# Tuning a nanobody against a bacterial DUF4258 domain-containing protein

The site on this bacterial DUF4258 domain-containing protein posed a problem of mixed chemistry. Greasy strand residues lay beside glutamates and lysines, so a binder had to cover nonpolar surface without leaving buried charges unpaired. Every structure and every effect on binding described here was predicted by computer, not measured.

Target sequence: MPKAAVNASIPPAAGANAARYVTIIYTKHALEMLAQRKLKKELADECAKNPDKILPAREDKKIYLKNFGKNYLKLIISEEEKQLVVVTLYWLAKKRSEK

Starting nanobody: QVQLVESGGGLVQAGGTLKLSCAASGSISSMNIVAWYRQAPGKQRELVASIASDGYTIYADSVKGRFTISKDNAENTLYLRMNSLKPEDTAVYYCKAFYVDPHSSPRYWGQGTQVTVSS

A model of the two together, with the target as the first chain:
């Protein structure tokens, strides 16, 4: 039984000639967090499509960050082929995210 | 924890039709993505088609208009209907299911079913 290979490469932010993502999928947990935290899905979509920074996270997940002025939006994403699966998300205060 | 078993492969003449099935031991409706992949001899495994949990489907360019992915949540079965088969479709076809939450991201693969298309 083959083990799924971990994709090491992360596509660059929008505006580069790198591969683009086809769709954004939200897990049940992520949808609950949108509602609970009164987060507009449009902002989460924008962060997923055009992040300012992509960082590695545990268990082959990625952190997508985008500055929306007052706060950064942080998404935890699992990449599967050309699809982005948003696992969870929350607002991040600038003083903590500026490091 | 989820087992996937493919069936329906075989030998078919070019232009023919096959329908592949993938039976899951668990709920496929809970999966974020379910998909068919294929691997021809000497080539990398490639995505053929996928269905996301929101119903969005993706097809490889080489199979668009000829292949149709579908699923039956009640039967826990993923399907691939392959029409107008070509010799270049010859490969082992694999079923894949992907689930993710904050604590895990398991990926489940079947053992594969051989499809051979003769001219």
């Amino acid at each position: 039984m083959p083990k799924a290979a971990v994709n090491a490469s992360i596509p660059p932010a929008a505006g580069a000639n790198a591969a683009r993502y086809v769709t954004i999928i939200y897990t049940k947990h992520a949808l609950e967090m949108l509602a609970q935290r009164k987060l507009k899905k449009e902002l989460a979509d924008e962060c997923a499509k055009n992040p300012d920074k992509i960082l590695p996270a545990r268990e082959d997940k990625k952190i997508y960050l985008k500055n929306f002025g007052k706060n950064y939006l942080k998404l935890i994403i699992s990449e599967e082929e050309k699809q982005l699966v948003v696992v969870t998300l929350y607002w991040l205060a600038k003083k903590r995210s500026e490091k | 924890q989820v087992q996937l078993v493919e069936s329906g492969g075989g030998l078919v003449q070019a232009g023919g039709t096959l329908k592949l099935s993938c039976a899951a031991s668990g709920s496929i409706s809970s999966m974020n993505i379910v998909a068919w992949y294929r691997q021809a001899p000497g080539k990398q495994r490639e995505l053929v088609a996928s269905i996301a949990s929101d119903g969005y489907t993706i097809y490889a360019d080489s199979v668009k208009g000829r292949f149709t992915i579908s699923k039956d949540n009640a039967e826990n079965t993923l399907y691939l209907r392959m029409n107008s088969l070509k010799p270049e479709d010859t490969a082992v076809y694999y079923c894949k299911a992907f689930y993710v939450d904050p604590h895990s991201s398991p990926r489940y693969w079947g053992q594969g079913t051989q499809v051979t298309v003769s001219s």

Numbering ran sequentially along each chain, not by an antibody scheme. Each design was built on the baseline, the best design up to that point.

## N32F and R107Q

Together, N32F and R107Q were predicted to destabilize the complex greatly. The binder's Asn32, in CDR1, had rested on target Val85, while its Arg107, in CDR3, had formed a salt bridge with Glu80. The variant could not be placed reliably. Glutamine cannot balance an acid's charge and phenylalanine needs more room than asparagine, so either may have contributed.

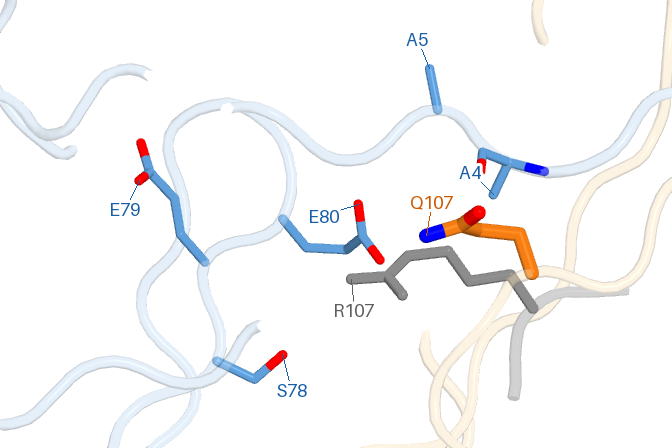
R107Q overlaid on the earlier pose near target Ser78, Glu79 and Glu80, with the old side chain gray, the new one orange and target residues blue. In every panel, a dashed line is a polar contact in that particular model; the text counts only contacts that most of the models share.

## Y56F, V100M and S104N

The binder with Y56F, V100M and S104N was a far weaker predicted hit than the baseline. Its Tyr56, in CDR2, had lain against target Thr23. In CDR3, Val100 had covered target Val85 and Val87, and Ser104 had grazed Glu59 and Lys61. No dependable pose emerged, leaving the responsible replacement unknown.

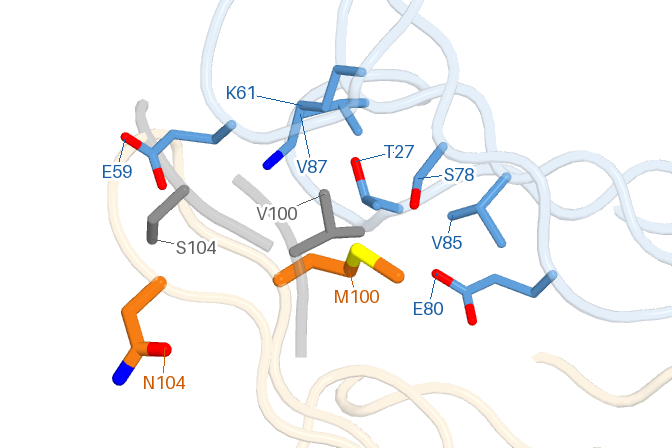
V100M and S104N near target Glu59, Lys61, Val85 and Val87.

## Y56D

The binder bearing Y56D was predicted to engage the target about as tightly as the baseline. Aspartate lost the ring's contact with target Thr23 and found no lasting substitute, suggesting that this contact was dispensable. The baseline stayed unchanged.

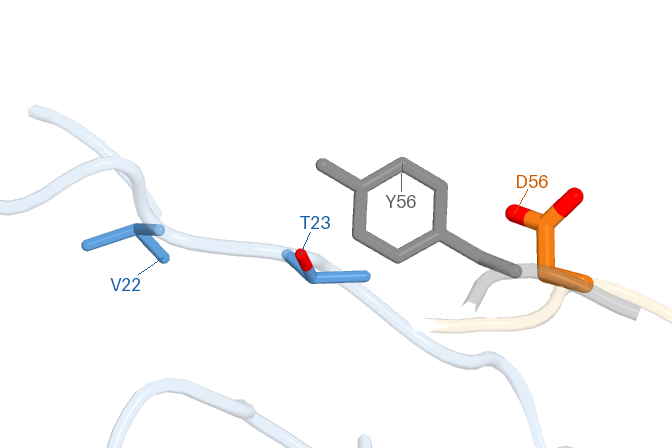
Y56D near target Val22 and Thr23.

## S30D and Y56V

The S30D and Y56V variant bound more tightly than the baseline in the prediction, and both replacements were carried forward. Binder position 30, in CDR1, had no persistent target contact as serine or aspartate, and Val56 only brushed the Thr23 that tyrosine had leaned on. The contacts did not explain the gain.

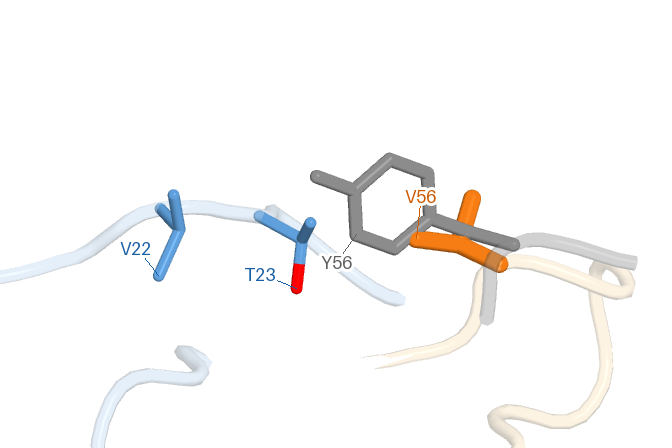
Y56V beside target Val22 and Thr23.

## P102L and R107Y

With P102L and R107Y, the complex was expected to be less stable. The binder's Pro102, in CDR3, had sat against target His29 and Val87; leucine kept Val87 but traded His29 for Ile76. Tyr107 gave up the Glu80 salt bridge and held no other partner. Losing either proline's rigidity or the charge pair could have accounted for the decline.

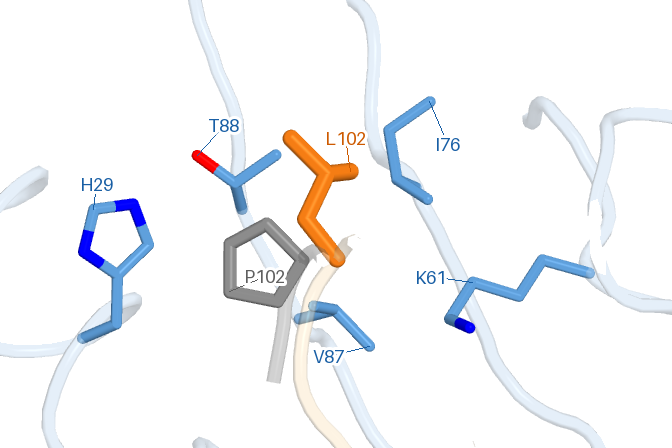
P102L near target His29, Ile76 and Val87.

## V100I

In silico, the V100I variant's affinity fell far below the baseline's. The binder's Val100 had fitted against the target's valine patch, but isoleucine yielded no trustworthy pose. Since it added just one carbon and remained nonpolar and branched, the likely explanation was a snug space with little room to spare.

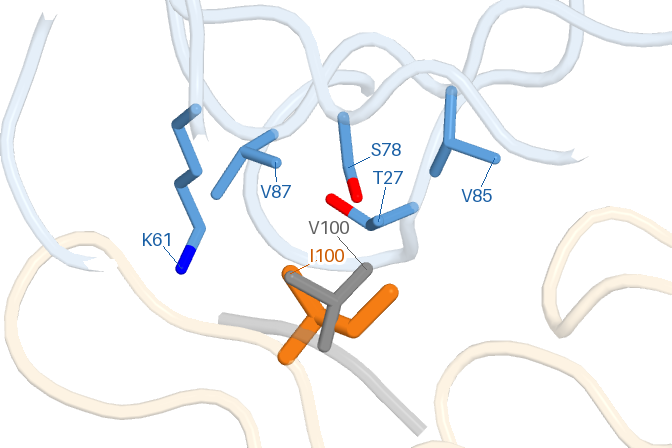
V100I near target Thr27, Val85 and Val87.

## P106R

P106R was predicted to stabilize the complex and joined the baseline. Neither proline nor arginine at this CDR3 position touched the target consistently, so direct contacts offered no explanation. A freer backbone, or extra positive charge near an acidic surface, may have helped.

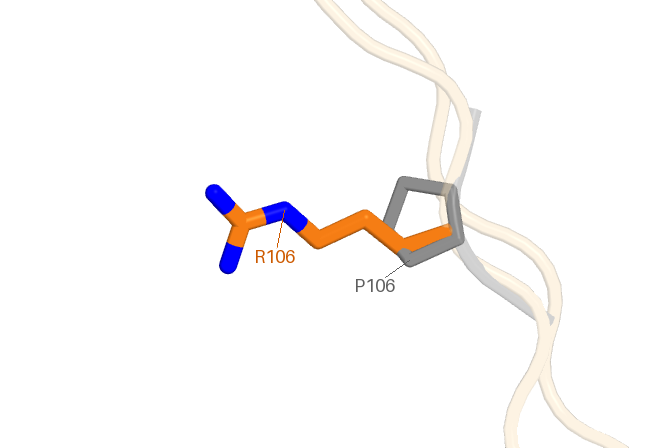
P106R, with no target residue close enough to be drawn.

## K96P, F98L and V100E

The binder with K96P, F98L and V100E was a much weaker computed hit than the baseline. In its CDR3, Lys96 had paired with target Glu80, Phe98 had lain against that same glutamate, and Val100 had met Val87. No reliable pose remained. Removing a countercharge, shrinking a side chain and placing an acid on nonpolar surface were all plausible causes.

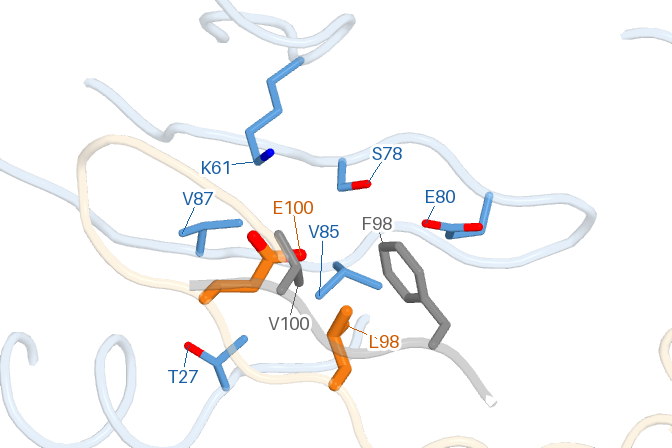
V100E and F98L near target Glu80, Val85 and Val87.

## I33T, S53T and S105G

Bearing I33T, S53T and S105G, the binder was modelled as engaging the target far less tightly. Its Ile33, in CDR1, had nestled against target Ile25, Glu80 and Gln83, whereas the smaller, polar threonine only skimmed Ile25 and Gln83. In CDR2, Thr53 lost serine's faint contact with Ile25 and Tyr26, and in CDR3, Gly105 lost a backbone hydrogen bond to Glu59. A new hydrogen bond from binder Ser50 to Gln83 apparently could not compensate.

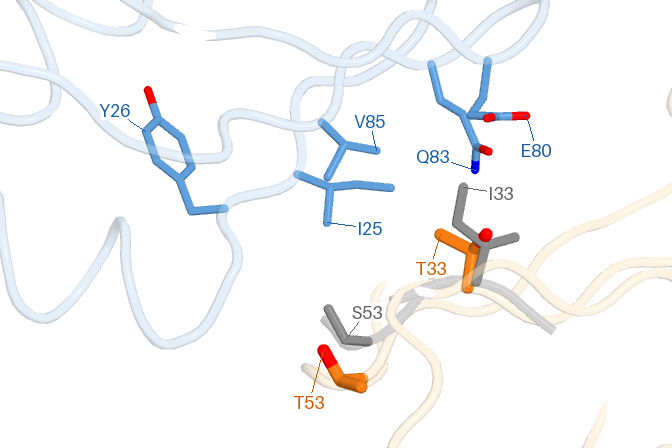
I33T and S53T near target Ile25, Tyr26 and Gln83.

## S50N and S105E

The S50N and S105E variant was predicted to bind less tightly than the baseline. The binder's Asn50 turned a light touch on target Gln83 into a hydrogen bond, and Glu105 bonded to Ser78 in place of the backbone link to Glu59. The lost link, or an added acid among the target's glutamates, may have outweighed the new bonds.

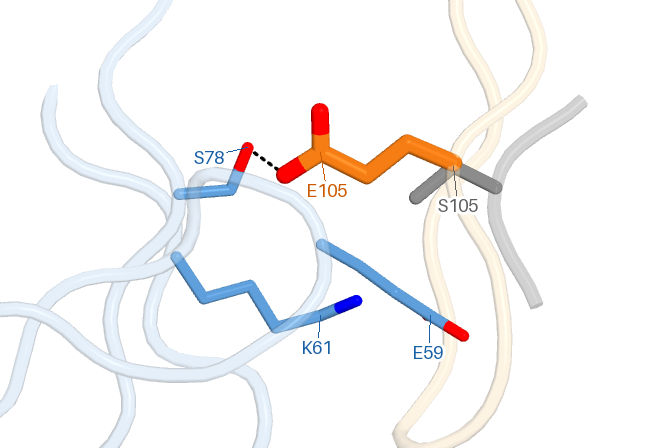
S105E near target Glu59, Lys61 and Ser78.

## N32K, A52S and R107Y

Given N32K, A52S and R107Y, the complex was expected to be far less stable. Where the binder's Asn32 now only grazed target Ile25, Thr27 and Val85, lysine pressed against them and hydrogen-bonded to the Tyr26 backbone. Ser52, in CDR2, kept alanine's contact with Ile25, and binder Ser50 bonded to Gln83. Tyr107 lay against Glu80, with a hydrogen bond replacing the salt bridge. The added contacts may have been poor payment for losing a charge pair and putting polar groups on greasy surface.

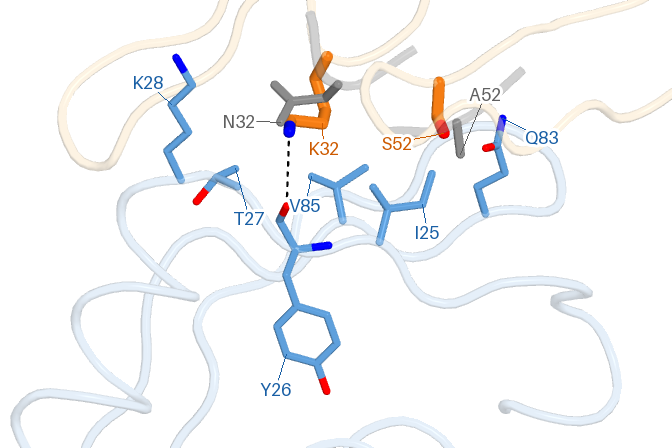
N32K and A52S near target Ile25, Tyr26, Thr27 and Val85.

## F98L

Alone, F98L lowered the computed affinity relative to the baseline. Leucine still met target Glu80, and binder Ser104 even gained a backbone hydrogen bond to Lys61. The contacts gave no clear reason, though phenylalanine's broad, flat ring probably filled the space better.

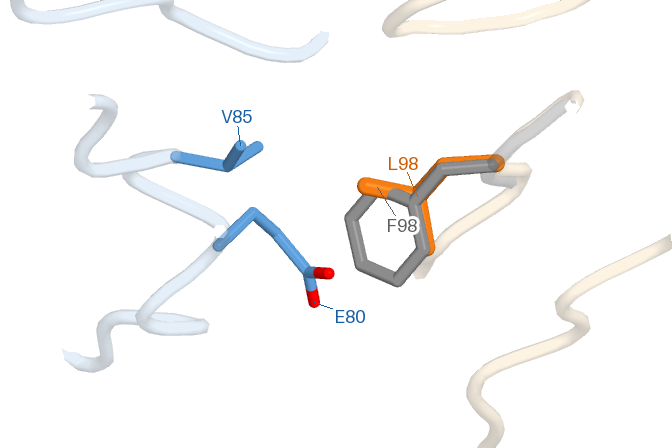
F98L near target Glu80 and Val85, with the old binder overlaid on the new pose.

## I33D, S50L and V56F

I33D, S50L and V56F were predicted to destabilize the complex severely. The binder's Ile33 had covered target Ile25, Glu80 and Gln83, Ser50 had brushed Gln83, and Val56 had by then settled against Thr23. The variant had no convincing pose. An aspartate between greasy Ile25 and acidic Glu80 was a natural suspect, although the two bulkier replacements could not be excluded.

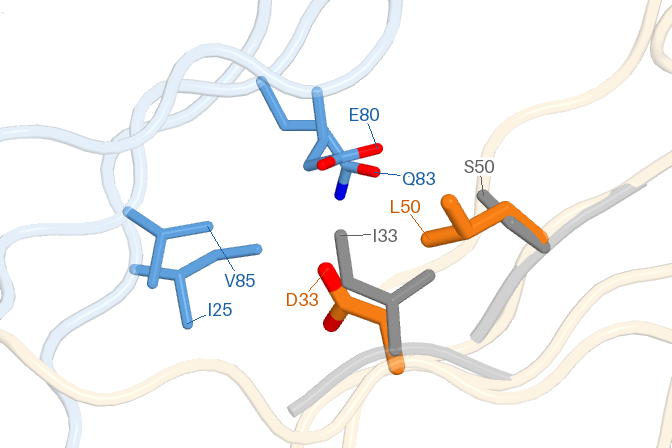
I33D and S50L overlaid on the earlier pose near target Ile25, Glu80 and Gln83.

## S53W, H103D and S104V

The binder with S53W, H103D and S104V was a stronger predicted hit and became the baseline. Its Ser53 had scarcely reached target Ile25 and Tyr26. Tryptophan hydrogen-bonded to the Tyr26 backbone and spread across Thr27 and the helix residues Lys28 and Leu31, a job suited to a large ring carrying an NH donor. CDR3 positions 103 and 104 still only skimmed Glu59 and Lys61.

Elsewhere, the binder's Ser50 bonded to Gln83, Phe98 reached Ser78 and the Pro102 backbone bonded to Lys61, while Ile33 left Glu80. Trp53 was the likeliest contributor, but it was never tested alone.

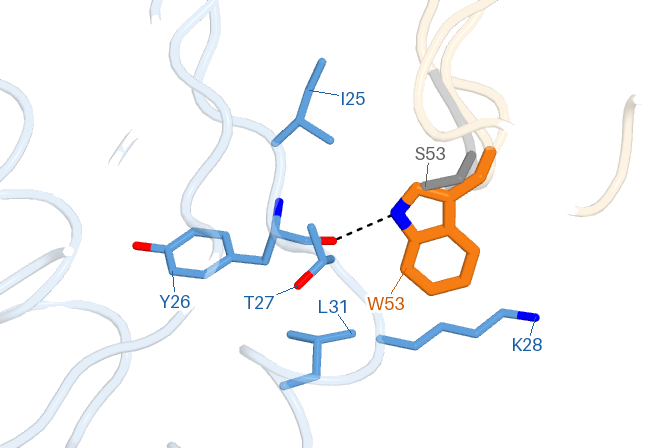
S53W near target Tyr26, Thr27, Lys28 and Leu31, with the old binder overlaid on the new pose.

## V34L and S105T

The binder bearing V34L and S105T was predicted to engage the target about as tightly as the baseline, which was retained. Position 34, in CDR1, made no lasting target contact either way. Thr105 preserved serine's hydrogen bonds to target Glu59 and added some packing there, as befitted a similar hydroxyl side chain. Binder Ile33 regained Glu80, while Phe98 lost Ser78.

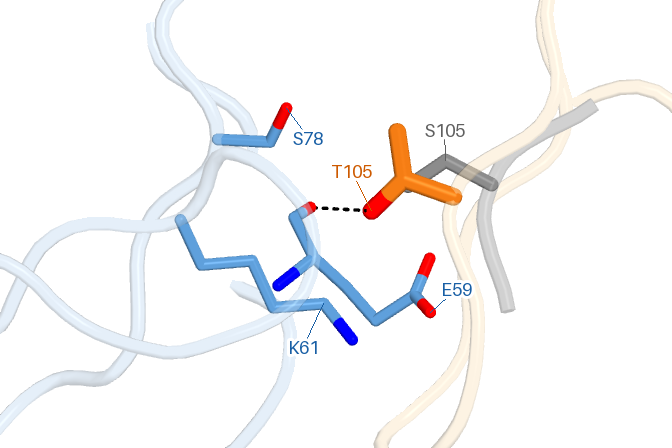
S105T near target Glu59, Lys61 and Ser78.

## F98Y, P102A and R107V

The F98Y, P102A and R107V variant bound far less tightly in the prediction. The binder's Tyr98 hydrogen-bonded to target Ser78 and Glu80, which phenylalanine had simply rested on, and also reached Val85. However, Ala102 lost proline's His29 contact and barely met Lys61 and Val87, and Val107 abandoned the Glu80 salt bridge. Binder Ser105 also lost its bonds to Glu59, and framework Leu47 left Glu81. Such scattered losses suggested a shifted interface, with no single replacement identifiable as the cause.

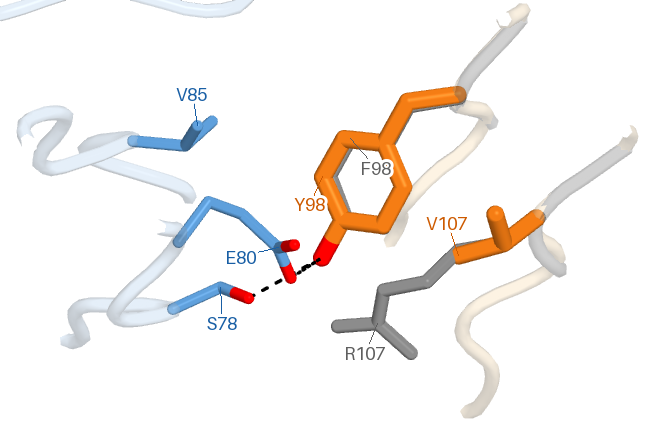
F98Y and R107V near target Ser78, Glu80 and Val85, with the old binder overlaid on the new pose.

## The resulting design

The best design carried S30D, S53W, Y56V, H103D, S104V and P106R. Its predicted binding was far better than that of the starting nanobody, and its interface was modelled with confidence. In this structure, the binder's Arg106 formed a salt bridge with target Glu59, a contact absent when it was introduced.

Final sequence: QVQLVESGGGLVQAGGTLKLSCAASGSISDMNIVAWYRQAPGKQRELVASIAWDGVTIYADSVKGRFTISKDNAENTLYLRMNSLKPEDTAVYYCKAFYVDPDVSRRYWGQGTQVTVSS

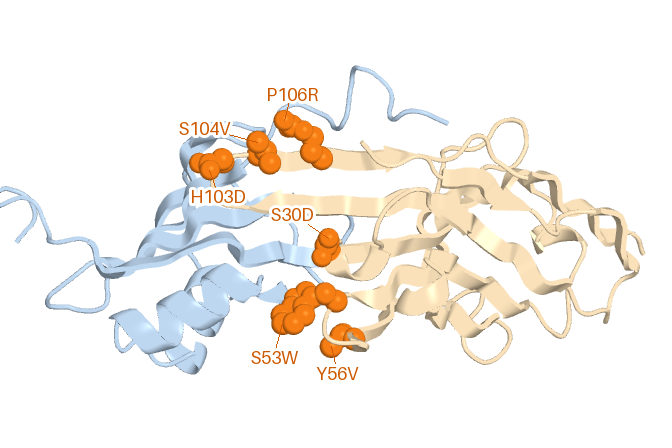
The whole final complex, with the target pale blue, the binder pale orange and side chains differing from the start shown as orange spheres.

## What this target wanted

The predictions favored closely fitted nonpolar side chains on the binder, with valine at 100 against target Val87 and phenylalanine at 98 over Ser78 and Glu80. These had the clearest support, from single replacements. Combined replacements also pointed to keeping Ile33 on target Ile25 and Pro102 on His29 and Val87, and to placing tryptophan at 53 against the Tyr26 backbone and neighboring helix.

Around that core, the favored design met acids with positive charges: binder Lys96 and Arg107 at target Glu80, and Arg106 at Glu59. Serine or threonine at binder position 105 preserved the hydrogen bonds to Glu59, while position 56 did not need its ring.

The predictions argued against enlarging Val100 or swapping Phe98 for leucine and, less directly, against making position 33 polar or removing the charge at 107. Extra hydrogen bonds alone were a poor guide, since several designs gained them while losing predicted affinity.